# Reading a minibinder interface on Toxin Doc, one side chain at a time

The surface of Streptomyces Toxin Doc covered by this 64-residue minibinder has two kinds of chemistry. Helices supply a patch of aromatic and aliphatic side chains, while arginines and a few acidic residues lie around it, several of them on loops. Every structure and outcome described here is computed, and none comes from a binding measurement.

Target sequence: MDLHIDIRWLLDRQEELLGKDLGVRDYSGLVAAVARHRVNTPQLDMGTPDAYWRAAALLEQLVLLRPLPARNAYFAYGVAVAYIRASGEEIDDSFELWRDLITDIRALRLTVYDIADRMRSWSSNG

Starting binder sequence: SIKEILRRYVNGEIDGEETLEALKREAGIDLTRGSSAEIQFTAIDDDGTAEEKVDLIAEIARRN

In silico complex, binder last:
């Protein structure tokens, strides 16, 4: 399913994950994440992005732009997991996997395609 | 106490795995996978004072 979310969806996740009182430091980071995940043809020969690519776009923007006053890594993780599951896909939510992924994102080692590939590789075929 | 364990964690004296073990051994708290992740994310979210982090983690542990 090709799920497109908006800023209200992100704010609902913030409340769910972090409670009502934290607020938003910089709404432009939320706007950027929404805009990035909506891209339909990021590369001509790749077809329409799947749920993992769109979740990767959200994760990347939230991790790097830090729109909240605090707890941005936990927020970004929770948003990405919620997006994938709302899209009808499965995802491994183990802390160690997401820690290593977010560390590499912060180090600017990964493209959005690399992020998506990593998440897809975590299949829990067990 | 729970807060003494958490101060050691926030001060870098013990790591996340040692913290979870200490909570189980010393306070009888056996955290869910979700609560364990939320607590461990405080290590990569470096916002707030040490005492604010201790209070946040204590709240997460109580909700467990």
């Amino acid at each position: 399913m090709d799920l497109h979310i908006d800023i209200r969806w992100l704010l609902d996740r913030q409340e769910e994950l972090l409670g009502k009182d934290l607020g938003v430091r910089d709404y432009s980071g939320l706007v950027a994440a929404v805009a990035r995940h909506r891209v339909n043809t990021p590369q001509l020969d790749m077809g329409t992005p799947d749920a993992y690519w769109r979740a990767a776009a959200l994760l990347e923007q939230l991790v790097l732009l830090r729109p909240l006053p605090a707890r941005n890594a936990y927020f970004a993780y929770g948003v990405a997991v919620a997006y994938i599951r709302a899209s009808g896909e499965e995802i491994d939510d183990s802390f160690e996997l997401w820690r290593d992924l977010i560390t590499d994102i912060r180090a600017l080692r990964l493209t959005v395609y690399d992020i998506a590939d990593r998440m897809r590789s975590w299949s829990s075929n067990g | 106490s729970i807060k003494e364990i958490l101060r050691r964690y926030v001060n870098g004296e013990i790591d996340g795995e040692e913290t979870l073990e200490a909570l189980k051994r010393e306070a009888g708290i056996d955290l869910t996978r979700g609560s364990s992740a939320e607590i461990q994310f405080t290590a990569i979210d470096d916002d707030g004072t040490a005492e604010e982090k201790v209070d946040l983690i204590a709240e997460i542990a109580r909700r467990n």

In the starting model, binder helix 3 lies across target Y74, Y77, F95 and W98. The loop that follows it, together with helix 4, meets the target loop carrying R66, R71 and N72. All changes are made in the binder, and each variant is compared with the baseline, meaning the best design up to that point.

## Helix 3 and the loop after it

Q: What does G48M do in the loop after helix 3?

A: Computed binding goes up sharply, and G48M joins the baseline. Glycine has no lasting contact with the target, whereas methionine brushes target A70 and R71. Meanwhile, binder F41 loses its contact with target I102, and binder D45 stops resting against target R71. A flexible, nonpolar side chain may cover the edge of the interface or restrain the loop, though such light contact hardly explains so large a gain.

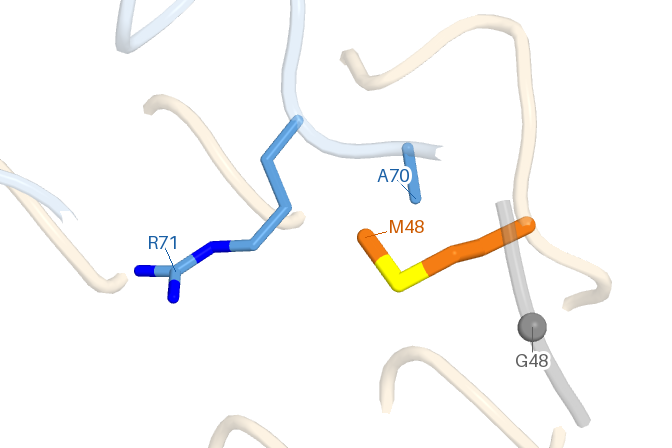
G48M beside target A70 and R71, with the old side chain in gray, the new one in orange and target residues in blue. In every panel, a dashed line is a polar contact in that particular model; a bond that most other predictions lack is treated as absent in the text.

Q: How does F41M, in helix 3, compare?

A: It scores far below the baseline, so F41 stays. The phenylalanine ring sits among target A73, Y74, Y77, F95 and W98. Methionine keeps most of these but trades F95 for R99. Binder I44 also leaves target F95, and new contacts from binder S36, A37 and I44 do not compensate. With these neighbors, a thin chain probably fills the aromatic patch less well than a broad ring.

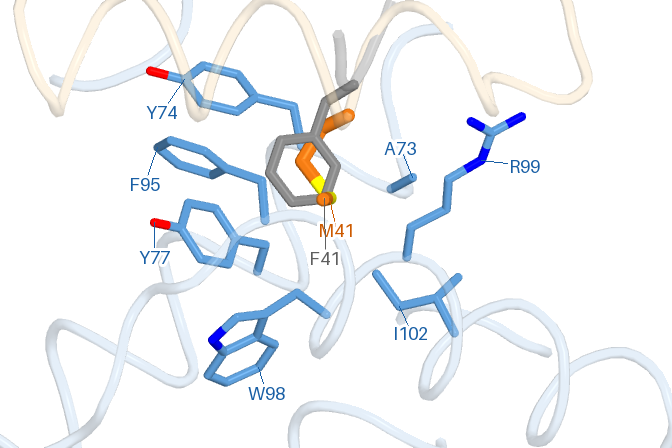
F41M among target A73, Y74, Y77, F95, W98, R99 and I102.

## Helix 1 and the face toward the target's arginine loop

Q: What happens with L6A, over in helix 1?

A: The change is predicted to stabilize the complex and is carried forward. Neither residue has a persistent target contact. Elsewhere, binder E38 settles against target R71, binder I44 meets target A73, and binder D46 forms a salt bridge with target R66. The smaller side chain may let the binder's helices sit differently, which would make the benefit indirect.

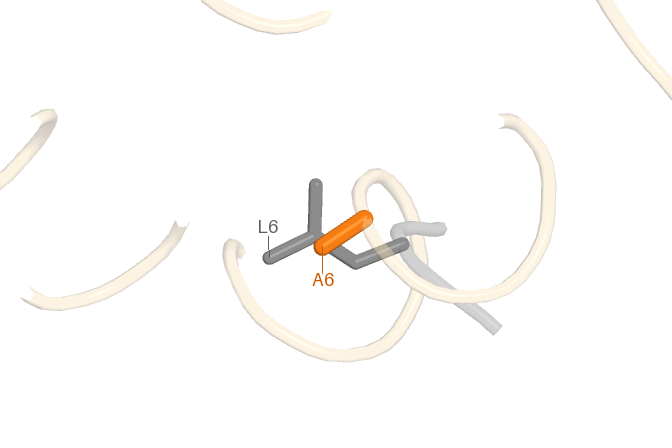
L6A, with no target residue near enough to be drawn.

Q: Where does E38G, in helix 3, leave the design?

A: Computed binding is about unchanged, and the baseline keeps E38. Glutamate lies against target R71 and Y74 and forms a salt bridge with the arginine, while glycine only grazes both. Binder I44 shifts from target F95 to I102, and binder D46 comes away from target R106. A salt bridge can be worth little overall, since both charges give up some water to form it, and that may apply here.

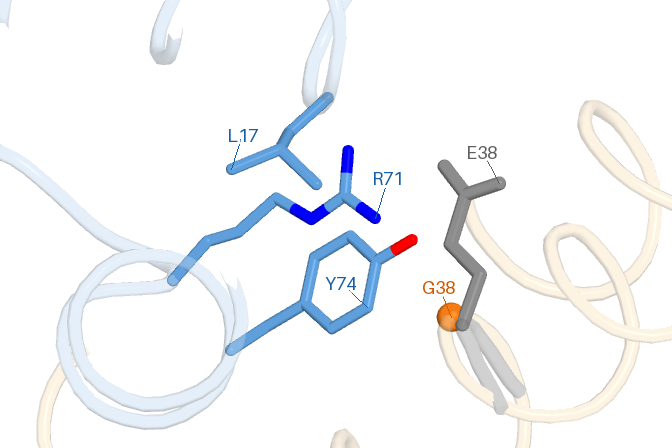
E38G with target L17, R71 and Y74.

Q: How does the loop respond to M48I?

A: This variant scores below the baseline, and methionine remains. M48 now rests on target A70, which isoleucine only just reaches, and binder I44 loses target A73. Both side chains are nonpolar, so shape is the likely difference: isoleucine is shorter and branches right next to the backbone.

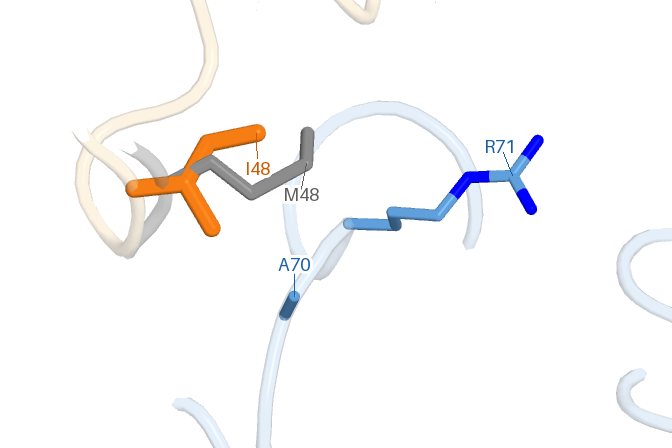
M48I next to target A70 and R71.

Q: What follows from reversing a charge in the same loop with D45K?

A: Computed binding goes down steeply, and the change is dropped. In the baseline, D45 forms a hydrogen bond with the backbone of target R71. The lysine variant cannot be placed reliably on the target, so its contacts are unknown. A plausible cause is that lysine's side chain cannot accept that hydrogen bond and brings positive charge toward an arginine-bearing loop.

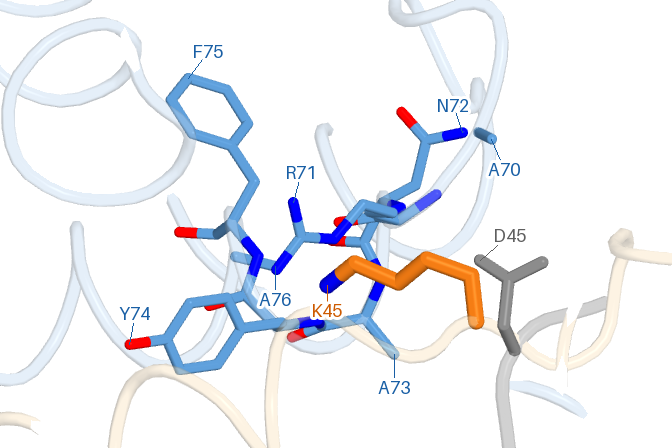
D45K laid onto the earlier design's pose, with target residues A70 through A76.

## The aromatic patch and its polar borders

Q: What is the effect of F41L in helix 3?

A: It is predicted to destabilize the complex greatly, so F41 is retained. Leucine holds on to target Y74 and Y77 and picks up R99, but gives up A73, F95 and W98. Binder I44 loses target F95 too. Binder S36 takes up contact there and binder R33 gains a hydrogen bond to target S94, without making up the loss. Leucine seems too short to span the patch.

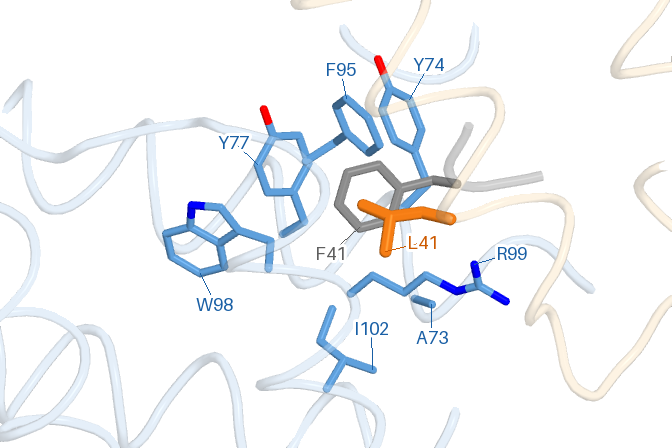
F41L facing target A73, Y74, Y77, F95, W98, R99 and I102.

Q: What about R33N, earlier in helix 3?

A: The variant scores about level with the baseline and is not adopted. Arginine forms a salt bridge with target D93, whereas the shorter, neutral asparagine finds no regular partner. That charge pair appears to add little.

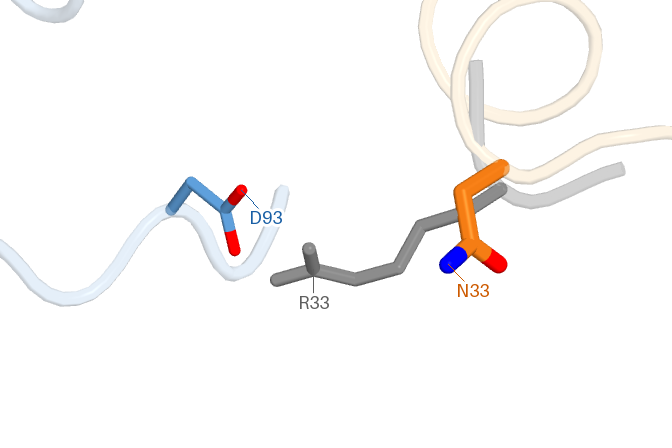
R33N near target D93.

Q: How does the design fare with D47P in the loop?

A: It scores far below the baseline, which keeps D47. The aspartate forms salt bridges with target R25 and R66, makes a hydrogen bond to N72 and lies against A70. With proline, the model gives no trustworthy arrangement of the complex. Proline removes the charge and constrains the backbone, and either effect could be responsible.

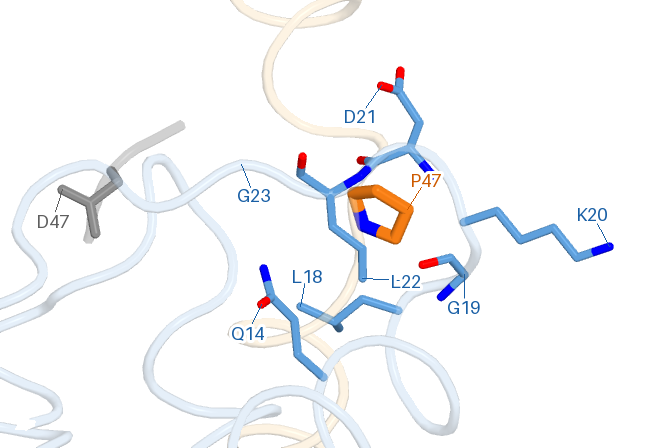
D47P laid onto the earlier design's pose, with target Q14 and L18 through G23.

## Helix 4

Q: Does swapping isomers with L56I make a difference?

A: Computed binding goes down, so L56 stays. Leucine and isoleucine both lean on target R71, and the direct contact therefore does not explain the result. The variant does lose the salt bridge between binder D46 and target R66, perhaps because moving the branch point nudges the nearby loop.

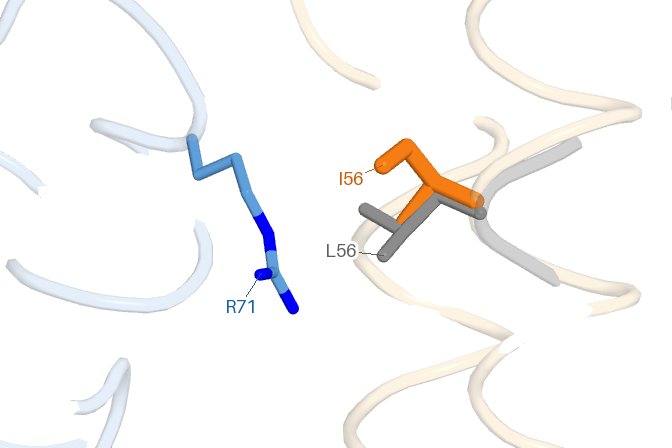
L56I beside target R71.

Q: And I60V, a turn further along the helix?

A: Predicted stability is much the same, and I60 is kept. Isoleucine only skims target R71, and the smaller valine has no consistent contact, so there is little to lose directly. Binder I44 moves from target F95 to I102, while binder D46 and D47 let go of target R106 and R25 respectively, at no evident net cost.

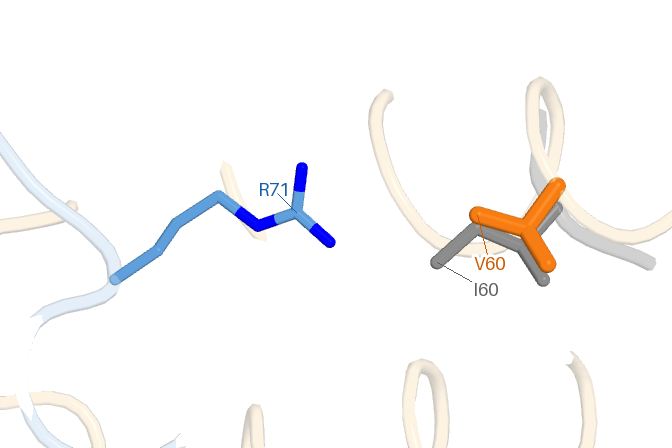
I60V with target R71.

## The middle of helix 3

Q: What does F41M do now that the baseline includes L6A?

A: Once again it scores far below the baseline and is set aside. Methionine retains target A73, Y74, Y77 and W98 but misses F95. Binder I44 also loses target F95, and binder M48 loses target A70. New contacts from binder S36, A37 and I44 do not offset this, which again suggests poorer filling of the patch.

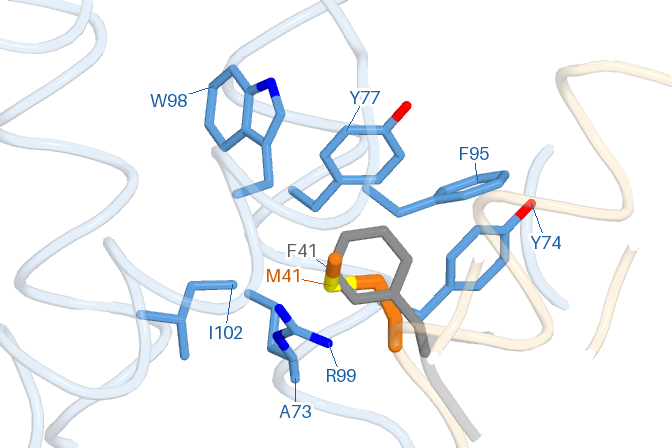
F41M with target A73, Y74, Y77, F95, W98, R99 and I102.

Q: What comes of A37I, one turn before position 41?

A: Computed binding goes up, and A37I enters the baseline. Alanine makes only glancing contact with target Y74 and Y77, whereas isoleucine presses against Y77 and D93. Binder F41 exchanges target W98 for I102, and binder E38 and I44 lose their packing with target R71 and A73 respectively. The added nonpolar bulk probably fills space beside the aromatic patch.

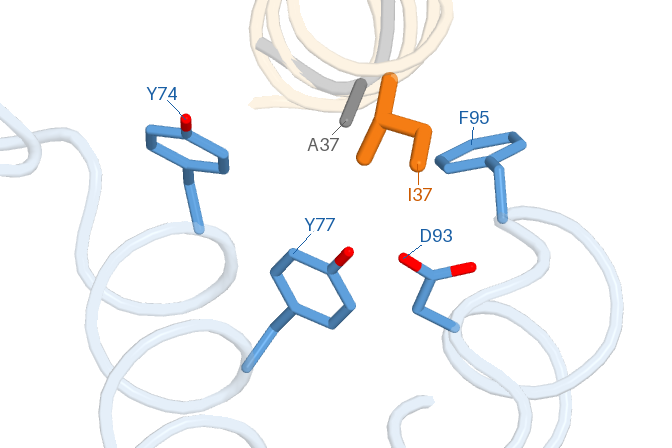
A37I among target Y74, Y77, D93 and F95.

Q: With I37 in place, how does F41M compare?

A: This time it scores about the same as the baseline, although F41 is kept. Methionine reaches target Y74, Y77, F95 and I102, as the ring does, and touches W98 instead of A73. Binder I44 and D46 gain contacts with target R106, and binder D45 bonds to the backbone of target N72.

Only A37I separates this variant from the previous F41M variant, so the larger neighbor may help seat the methionine. It is also the only replacement at position 41 that itself stays in contact with target F95.

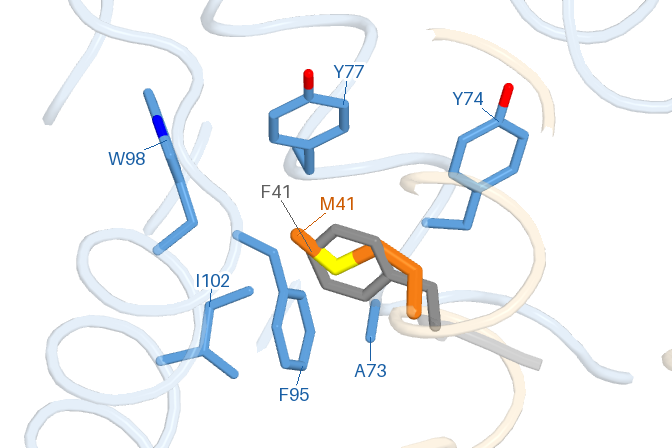
F41M surrounded by target A73, Y74, Y77, F95, W98 and I102.

## Helices 4 and 2, and the charges on helix 3

Q: What does adding a charge to helix 4 with I60E do?

A: It is predicted to destabilize the complex and is left out. Isoleucine lightly touches target R71, but glutamate forms no lasting contact with it despite the opposite charge. Binder I37 loses target D93, while binder I44 and D47 gain polar links to target R106 and R25 respectively. Since valine is tolerated, position 60 may prefer a nonpolar side chain.

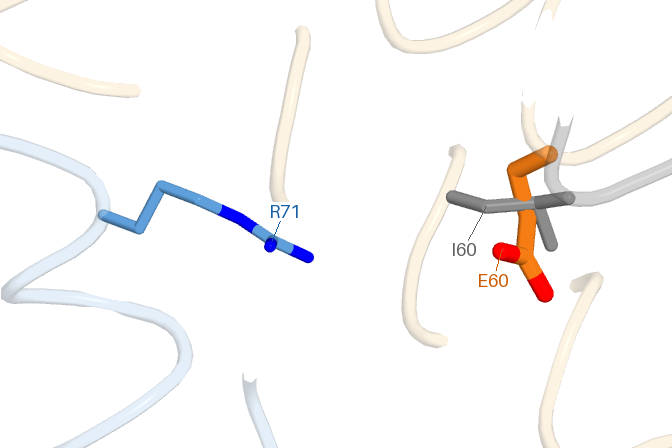
I60E near target R71.

Q: How does L20G in helix 2 turn out?

A: Computed binding holds roughly steady, and the baseline retains L20. Neither residue engages the target, and no other contacts change. Glycine generally weakens helices, so this outcome need not mean the binder folds equally well.

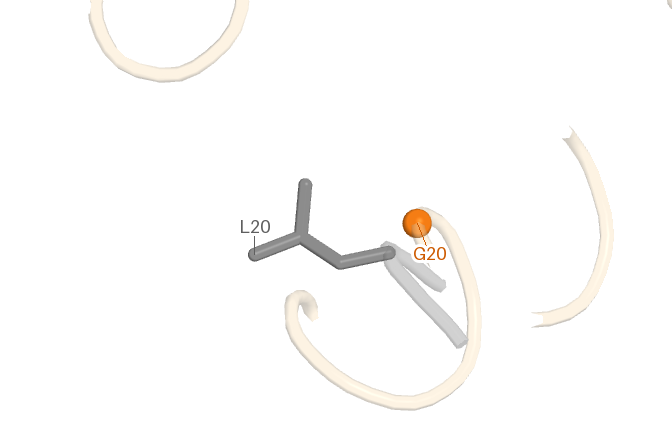
L20G, with no target residue close enough to show.

Q: What is the result of reversing a helix 3 charge with R33E?

A: The variant scores on a par with the baseline, and R33 remains. Arginine's salt bridge to target D93 and hydrogen bond to S94 give way to a negative charge close to D93. Among other shifts, binder I37 loses target D93, and binder I44 and D46 gain target R106. Together with R33N, this suggests that charge matters little at position 33.

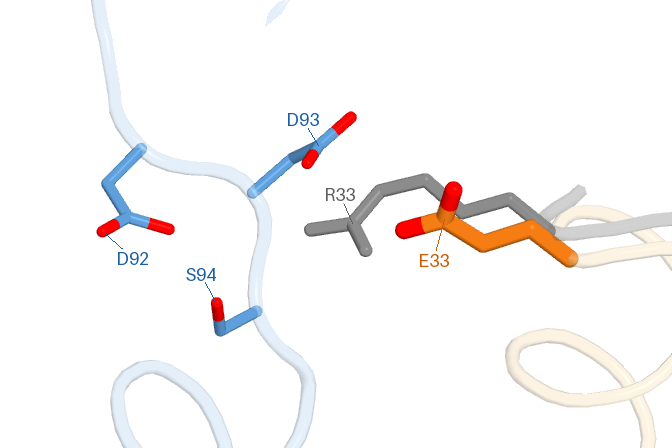
R33E beside target D92, D93 and S94.

Q: What does E38A do in the same helix?

A: It leaves predicted stability about where it is and is not carried forward. Alanine still sits against target Y74 but cannot form glutamate's salt bridge with target R71. As with E38G, that bridge appears dispensable.

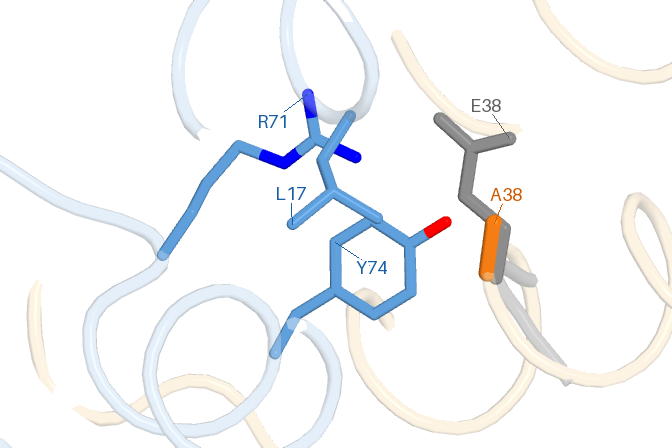
E38A alongside target L17, R71 and Y74.

## The whole interface

The best design is L6A/A37I/G48M. It scores far above the start, and its interface is predicted with confidence.

Final binder sequence: SIKEIARRYVNGEIDGEETLEALKREAGIDLTRGSSIEIQFTAIDDDMTAEEKVDLIAEIARRN

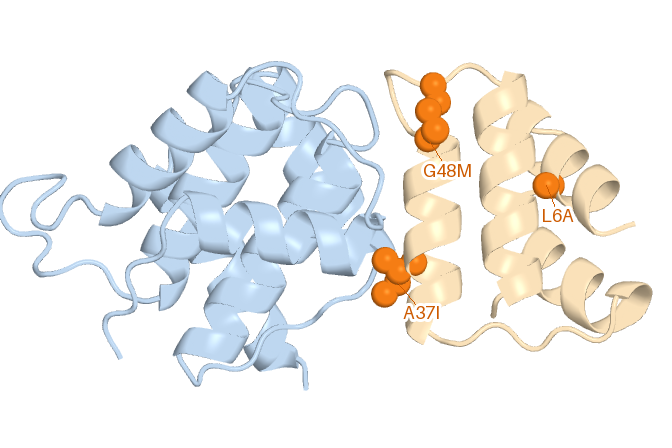
The final complex, with the target in pale blue, the binder in pale orange and side chains that differ from the start as orange spheres.

On this surface of Toxin Doc, the predictions favor large nonpolar side chains over the aromatic patch: phenylalanine at binder position 41, reaching target F95, and isoleucine at 37, against target Y77. Methionine at 41 is tolerated only alongside I37, and leucine, tried only without it, does poorly.

In the binder loop, they favor aspartate at 45 for the target backbone and at 47 for target R66, followed by a long, flexible methionine at 48. Leucine suits binder position 56, a nonpolar residue suits 60, and alanine at 6 seems to help indirectly. The salt bridges from binder positions 33 and 38 can each be given up at little predicted cost. The changes to avoid, by these predictions, are lysine at 45, proline at 47, isoleucine at 48 or 56, and glutamate at 60.